Q: A tryptophan on one of the target's helices lies against several antibody loops at once. The target is an EthD domain-containing protein from an Acidimicrobiales bacterium, and the binder is an antibody Fv.

Target: MVGPDGPAPVEGEGLGDGPVRLIAFVKRREGTTREEFLEHWRDRHGPLIRDTPGLARHIERYEQMAARPGDRSGWDGVAVQQFRSWSDFVGLLSDPAAAAMRADEEAFLDPASTKVVFTADRVVVIGDDALTSDVEMTLDEPVTPLDELSPEGGREPRERSR

Starting design: VH: QVQLVESGGGVVQPGRSLRLSCAASGFTFDEPGDHWVRQAPGKGLEWVAIIWFFGGKKYYADSVKGRFTISRDNSKNTLHLQMNSLRAEDTAIYYCARTELEFGLMSFYIIMAVWGQGTTVTVSS VL: QSVLTQPPSVSEAPRQRVTISCSGSSSNIGNYGVNWYQQFPGKAPKLLIYYDSYRRSGVSDRFSGSKSGTSASLAISGLQSEDEAYYYCAAIVGIGNIEVFGGGTKLTVL

Modelled complex:
Amino acid sequence: MVGPDGPAPVEGEGLGDGPVRLIAFVKRREGTTREEFLEHWRDRHGPLIRDTPGLARHIERYEQMAARPGDRSGWDGVAVQQFRSWSDFVGLLSDPAAAAMRADEEAFLDPASTKVVFTADRVVVIGDDALTSDVEMTLDEPVTPLDELSPEGGREPRERSR
Amino acid sequence: QVQLVESGGGVVQPGRSLRLSCAASGFTFDEPGDHWVRQAPGKGLEWVAIIWFFGGKKYYADSVKGRFTISRDNSKNTLHLQMNSLRAEDTAIYYCARTELEFGLMSFYIIMAVWGQGTTVTVSS
Amino acid sequence: QSVLTQPPSVSEAPRQRVTISCSGSSSNIGNYGVNWYQQFPGKAPKLLIYYDSYRRSGVSDRFSGSKSGTSASLAISGLQSEDEAYYYCAAIVGIGNIEVFGGGTKLTVL
Repeated sequence: MVGPDGPAPVEGEGLGDGPVRLIAFVKRREGTTREEFLEHWRDRHGPLIRDTPGLARHIERYEQMAARPGDRSGWDGVAVQQFRSWSDFVGLLSDPAAAAMRADEEAFLDPASTKVVFTADRVVVIGDDALTSDVEMTLDEPVTPLDELSPEGGREPRERSR
Repeated sequence: QVQLVESGGGVVQPGRSLRLSCAASGFTFDEPGDHWVRQAPGKGLEWVAIIWFFGGKKYYADSVKGRFTISRDNSKNTLHLQMNSLRAEDTAIYYCARTELEFGLMSFYIIMAVWGQGTTVTVSS
Repeated sequence: QSVLTQPPSVSEAPRQRVTISCSGSSSNIGNYGVNWYQQFPGKAPKLLIYYDSYRRSGVSDRFSGSKSGTSASLAISGLQSEDEAYYYCAAIVGIGNIEVFGGGTKLTVL
């Protein structure tokens, strides 16, 4: 039990160095076509990051998601970047190789329009890795006592997935 | 609208210790980190130490490693520099500086965006 | 001494243009970003230019930065008496924007 004012902060206690995910919304440089933008992004920018050790070593996952033809949002695509830690994210930004990455971005992106969101932990509401309520009934190895996981009827056995 | 105010400077003899503080106002904990930078009388700027907000990692200039310790107290929104085994060459104005992520295109630039006005440390017999 | 070399002083008449040089090596300026700071006597440094040539918000477009090889330059056009200060270059050399600074240049407006 702690004292009336609660425990004093411990020196060195900081924010966690846990995973970082950011989602960047991008628009192509004025005067370029959608096809020119996608070719640069996929065939030049992506490989630049993948094949440059000073860039790639910091990144856990990098995904490019082009807007569909006919999309009306005004965005040309979304990049999802994931790092194992905040240290890796800061490491990318501080790497000498980052100059090449930044220069390449200027060649194909609209400098005024990008927006970025740093996201918290992902919660999967529906999907293969959604939080399960029960052990899958059709699997060979049930794992969890069911009476603690089934507040209401209508449960479905959890499938083993990748 | 972040403001930084240093305190704790003074005159001390060589070999003694001193603890500097930097109070921040108007900031959030999503910023990358804080630095100490010093400036000896009549001289230029010298980076001293950094502590990251996330993960609490610390790095030091070679000239102060083993003698200085940077730390944060998140509940009080303060940065500290514990300076042990002080030497005459540690005499300087000590500034705290906060980094910010300056938005670029798909990336960011880390900059020392906000500086305090400094606190003076004099080490002499 | 500083790893980055700047002239100790420069001077120029009002409304003219001055450049302040910063010389380094491939281990710093040649491969890393360069920042420029302005410092008035008794005041904290103020970031003007970051990562070679980008101007901080609120900084007059009379200030510009450039880099070539292992050298960087700060240019100030339309000099005003209010520009009289010390100017420091810095190279980003480590994680989290760890920097090494030049020795500083005192600008005098004649």

How does the antibody sit?

A: That tryptophan, W86, meets all three heavy-chain CDRs, while CDR-H3 extends across hydrophobic helix and strand residues toward R102 and E105. H: and L: mark the antibody's heavy and light chains, numbered sequentially, and unprefixed residues are the target's. Every structure and effect here is a computed prediction, not a measurement.

Q: What do H:M106A and L:Y32F do together?

A: The variant is predicted to bind worse. Originally, H:M106 in CDR-H3 touches V26, H45, E105 and L109 and makes a backbone hydrogen bond to E105, while L:Y32 in CDR-L1 rests on P96. The variant cannot be placed reliably, so its contacts offer no explanation.

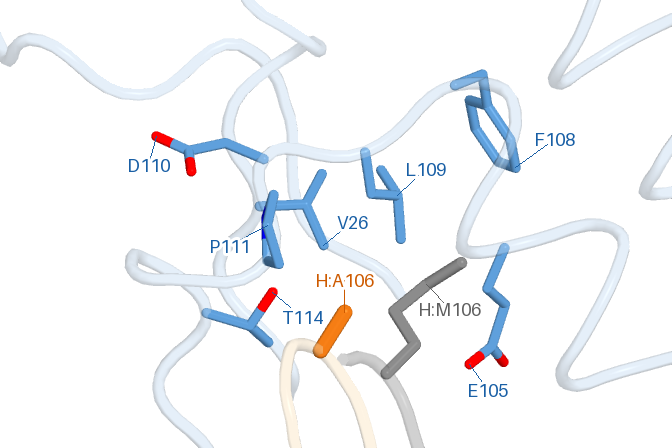
H:M106A is overlaid on the earlier pose near V26, E105 and L109, with the old side chain gray, the new one orange and target residues blue. In every panel, a dashed line is a polar contact in that particular model; a bond that most other predictions lack is treated as absent in the text.

Q: What about H:Y109R with L:I95V?

A: This pair underperforms in silico. In CDR-H3, H:Y109 lies against R102, whereas arginine forms a salt bridge with E106. In CDR-L3, L:I95 touches G91, but the shorter valine only grazes S94. The binder moves, and H:L105 loses E106 and P111, so lost packing may outweigh the new charge pair.

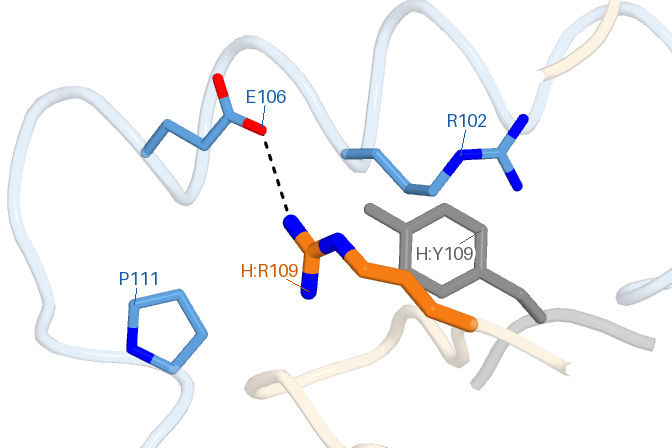
H:Y109R is shown with R102, E106 and P111.

Q: And H:S107D with H:Y109V?

A: These are predicted to be strongly deleterious, and no dependable pose emerges. H:S107 skims M101, R102 and E105, so aspartate might be repelled by E105, while valine could lose the tyrosine's broad contact with R102. Either could be responsible.

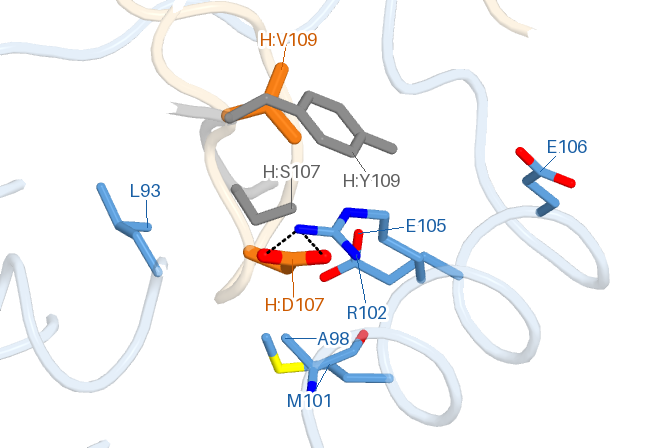
H:S107D and H:Y109V are shown near M101, R102 and E105.

Q: How does H:M106A fare alone?

A: It is expected to give a weaker binder. Alanine keeps only L109, losing V26, H45 and the hydrogen bond to E105, and the binder shifts. Methionine's long, flexible side chain probably fills space that a methyl group leaves empty.

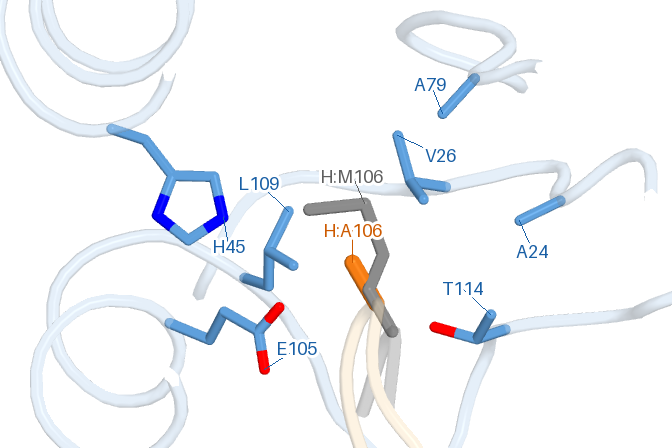
H:M106A is shown among V26, H45, E105 and L109.

Q: What does H:F53L do in CDR-H2?

A: It is predicted to be neutral, so the starting design remains the current lead. Phenylalanine has no consistent target contact. In a shifted pose, leucine touches L15 and pairs with its backbone, without evident benefit.

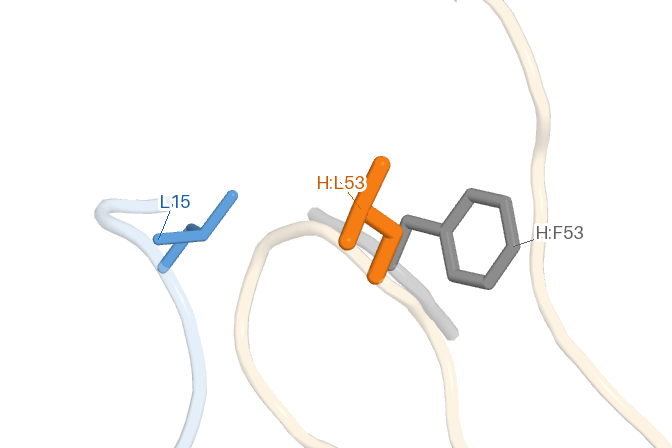
H:F53L is shown beside L15.

Q: And H:F54Y with H:E100R?

A: This variant outperforms in silico and becomes the current lead. In CDR-H2, tyrosine keeps phenylalanine's contacts with L15 and W86. In CDR-H3, H:E100 has no regular partner, while arginine lands near R155 and R158, whose like charge should repel it. The binder resettles, bringing H:F27 against L15 and H:F29 against F118. That added hydrophobic packing may explain the gain, but neither substitution can be credited alone.

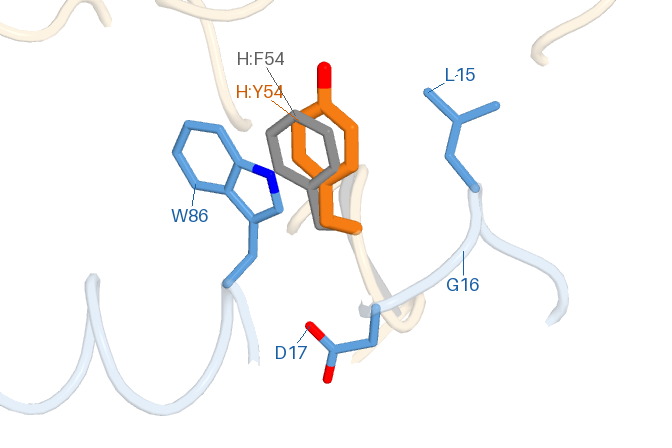
H:F54Y is shown near L15 and W86, with the old binder overlaid on the new pose.

Q: What happens with H:F108V?

A: Valine is predicted to be harmful at this CDR-H3 position. It retains F89, L93 and the backbone hydrogen bond to R102, but loses V116 and F118. The larger aromatic ring seems needed to span the gap from helix to strand.

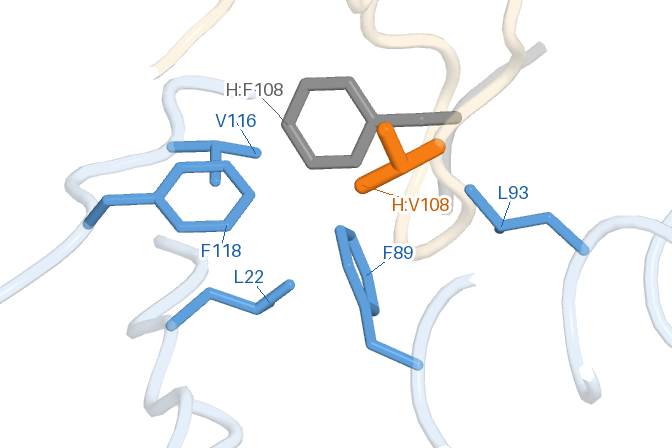
H:F108V is shown among F89, L93, V116 and F118.

Q: What about H:F53L together with H:G55S?

A: The pair is predicted to bind better, making this the current lead. H:L53 keeps the backbone bond to L15 that phenylalanine makes in the preceding lead. H:G55 also bonds to L15, whereas serine rests against D17, and H:Y54 gains backbone hydrogen bonds with L15, G16 and D17. CDR-H2 appears to align better with this target loop. The earlier neutral result for H:F53L hints that serine matters, but serine is not tested alone.

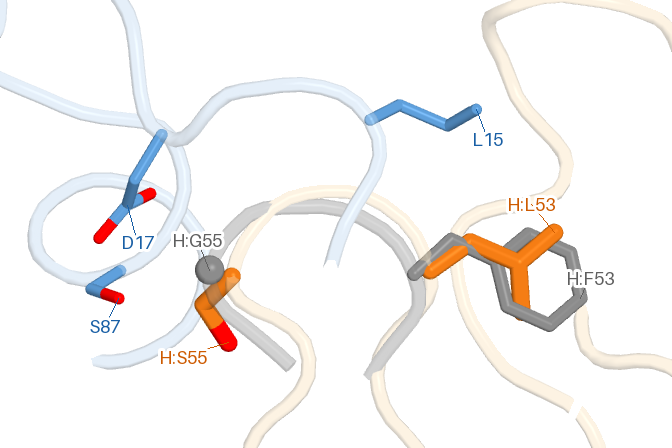
H:G55S and H:F53L are shown near L15 and D17.

Q: What does L:R55G do in CDR-L2?

A: It is predicted to be harmless but no improvement, and is not kept. L:R55 makes a salt bridge and a backbone bond with E159 and touches S161, and glycine gives all this up. These contacts with the target's C-terminal tail apparently contribute little, perhaps because the tail is flexible.

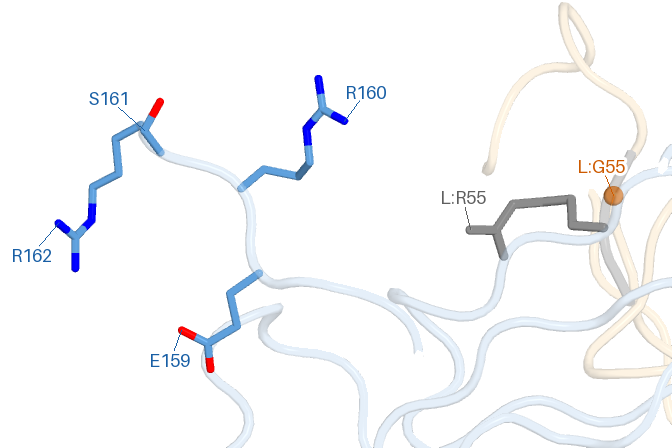
L:R55G is shown near E159 and S161.

Q: And L:N31S with L:S53V?

A: The predicted effect is neutral, leaving the current lead unchanged. In CDR-L1, serine brushes P96 just as asparagine does. In CDR-L2, valine loses the hydrogen bonds L:S53 makes to R160 and S161, and its neighbors also shed tail contacts. Again, the tail looks dispensable.

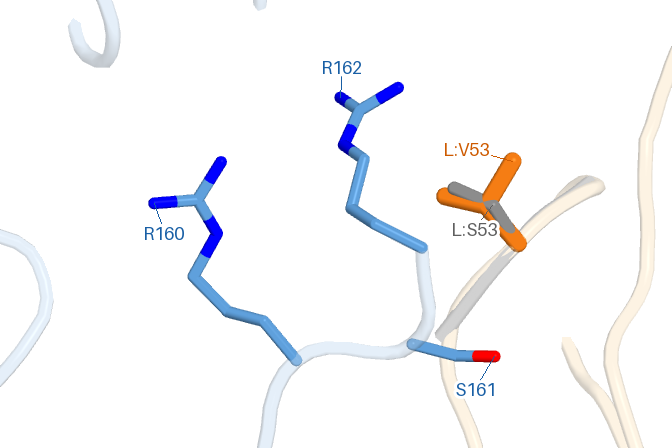
L:S53V is shown near R160 and S161.

Q: How do H:P32D and H:L105F fare?

A: Together they are expected to make a much weaker binder. In CDR-H1, aspartate keeps proline's contact with W86 and adds a hydrogen bond. In CDR-H3, H:L105 nestles among E105, E106, L109 and P111, but phenylalanine keeps only P111 and reaches R160. H:Y54 also loses its packing against L15 and its bond to D17. The ring may fit poorly, or replacing rigid proline with a charge may unsettle the loops.

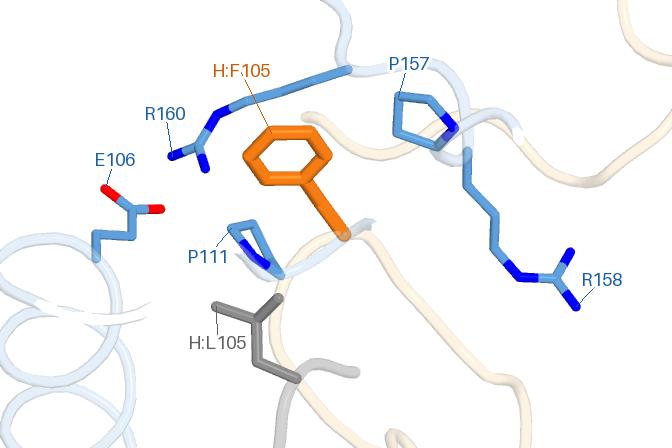
H:L105F is shown near E106, P111 and R160, with the old binder overlaid on the new pose.

Q: What about H:Y59E with L:R55I?

A: The combination is predicted to be deleterious. H:Y59 in CDR-H2 lies against P9 and L:R55 engages the tail, but neither replacement holds on to the target. H:K57 also loses P9, and H:P32 and H:L101 lose W86. Since glycine is tolerated in place of L:R55, losing the tyrosine is the likelier cause, though isoleucine could carry its own cost.

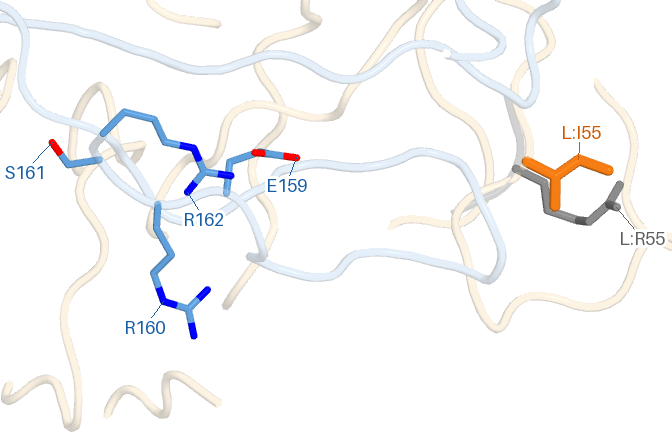
L:R55I is shown near E159 and S161.

Q: What does H:F103Q do in CDR-H3?

A: It is predicted to be beneficial and is carried into the current lead. Phenylalanine touches T114, V116 and tail residues R155, E156 and P157. Glutamine leaves the tail, keeps V116 and hydrogen-bonds to the backbone of T114, while H:S107 gains a backbone bond to E105. An amide probably suits this spot because it can satisfy a polar backbone group that a phenyl ring only covers.

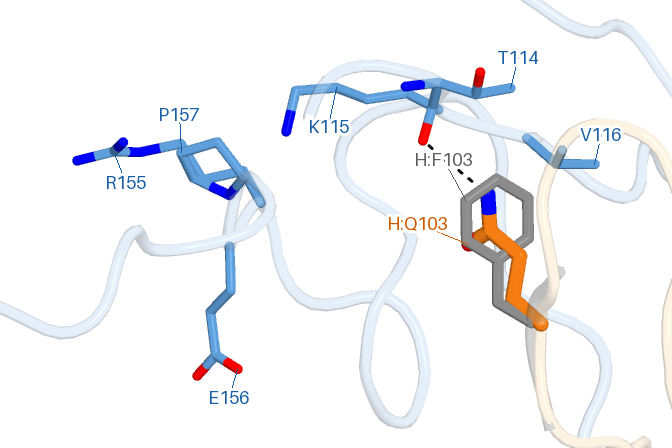
H:F103Q is shown near T114, V116 and P157.

Q: And H:Y109W with L:I98F?

A: This variant is predicted to bind about equally well and is not kept. Tryptophan lies against R102 as tyrosine does, consistent with an aromatic face suiting arginine. In CDR-L3, L:I98 only skims P7, while phenylalanine contacts V2, G6 and P7, with no apparent net gain.

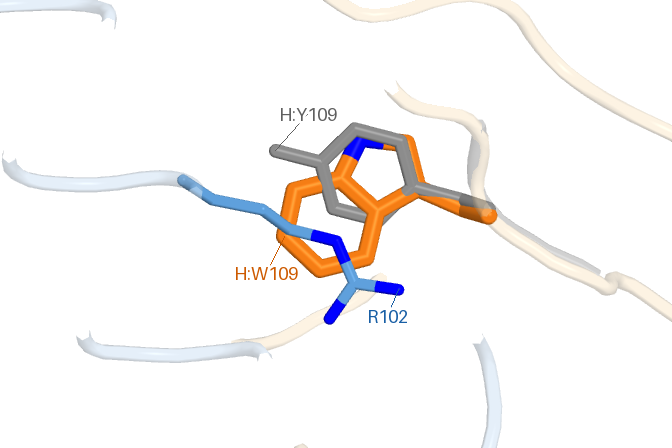
H:Y109W is shown beside R102.

Q: Which design is best overall?

A: The one carrying H:F53L, H:F54Y, H:G55S, H:E100R and H:F103Q. It is predicted to bind far better than the starting design, with a confidently modelled interface.

Final design: VH: QVQLVESGGGVVQPGRSLRLSCAASGFTFDEPGDHWVRQAPGKGLEWVAIIWLYSGKKYYADSVKGRFTISRDNSKNTLHLQMNSLRAEDTAIYYCARTRLEQGLMSFYIIMAVWGQGTTVTVSS VL: QSVLTQPPSVSEAPRQRVTISCSGSSSNIGNYGVNWYQQFPGKAPKLLIYYDSYRRSGVSDRFSGSKSGTSASLAISGLQSEDEAYYYCAAIVGIGNIEVFGGGTKLTVL

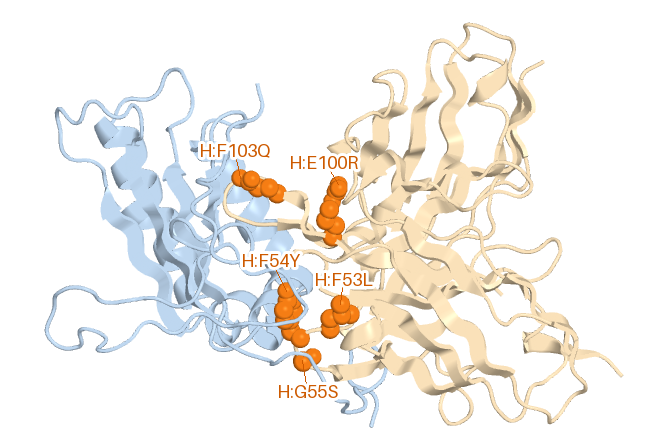
The final complex shows the target in pale blue, the binder in pale orange and the side chains that differ from the start as orange spheres.

Q: What does this target want from a binder?

A: The predictions favor a long hydrophobic side chain at H:M106, reaching V26 and L109, and a large aromatic at H:F108, spanning L93, V116 and F118. Beside them, H:Q103 offers a polar partner for the T114 backbone. CDR-H2 does well pairing its backbone with L15 through D17, while H:P32, H:Y54 and H:L101 cover W86. Evidence from paired substitutions more tentatively supports leucine at H:L105, an aromatic at H:Y109 against R102, and another at H:Y59 against P9.

The predictions argue against shrinking H:M106 or H:F108 and, less certainly, against acidic replacements for H:P32, H:Y59 or H:S107. Contacts with the C-terminal tail seem to earn little and are not worth trading for the hydrophobic packing at the center of the site.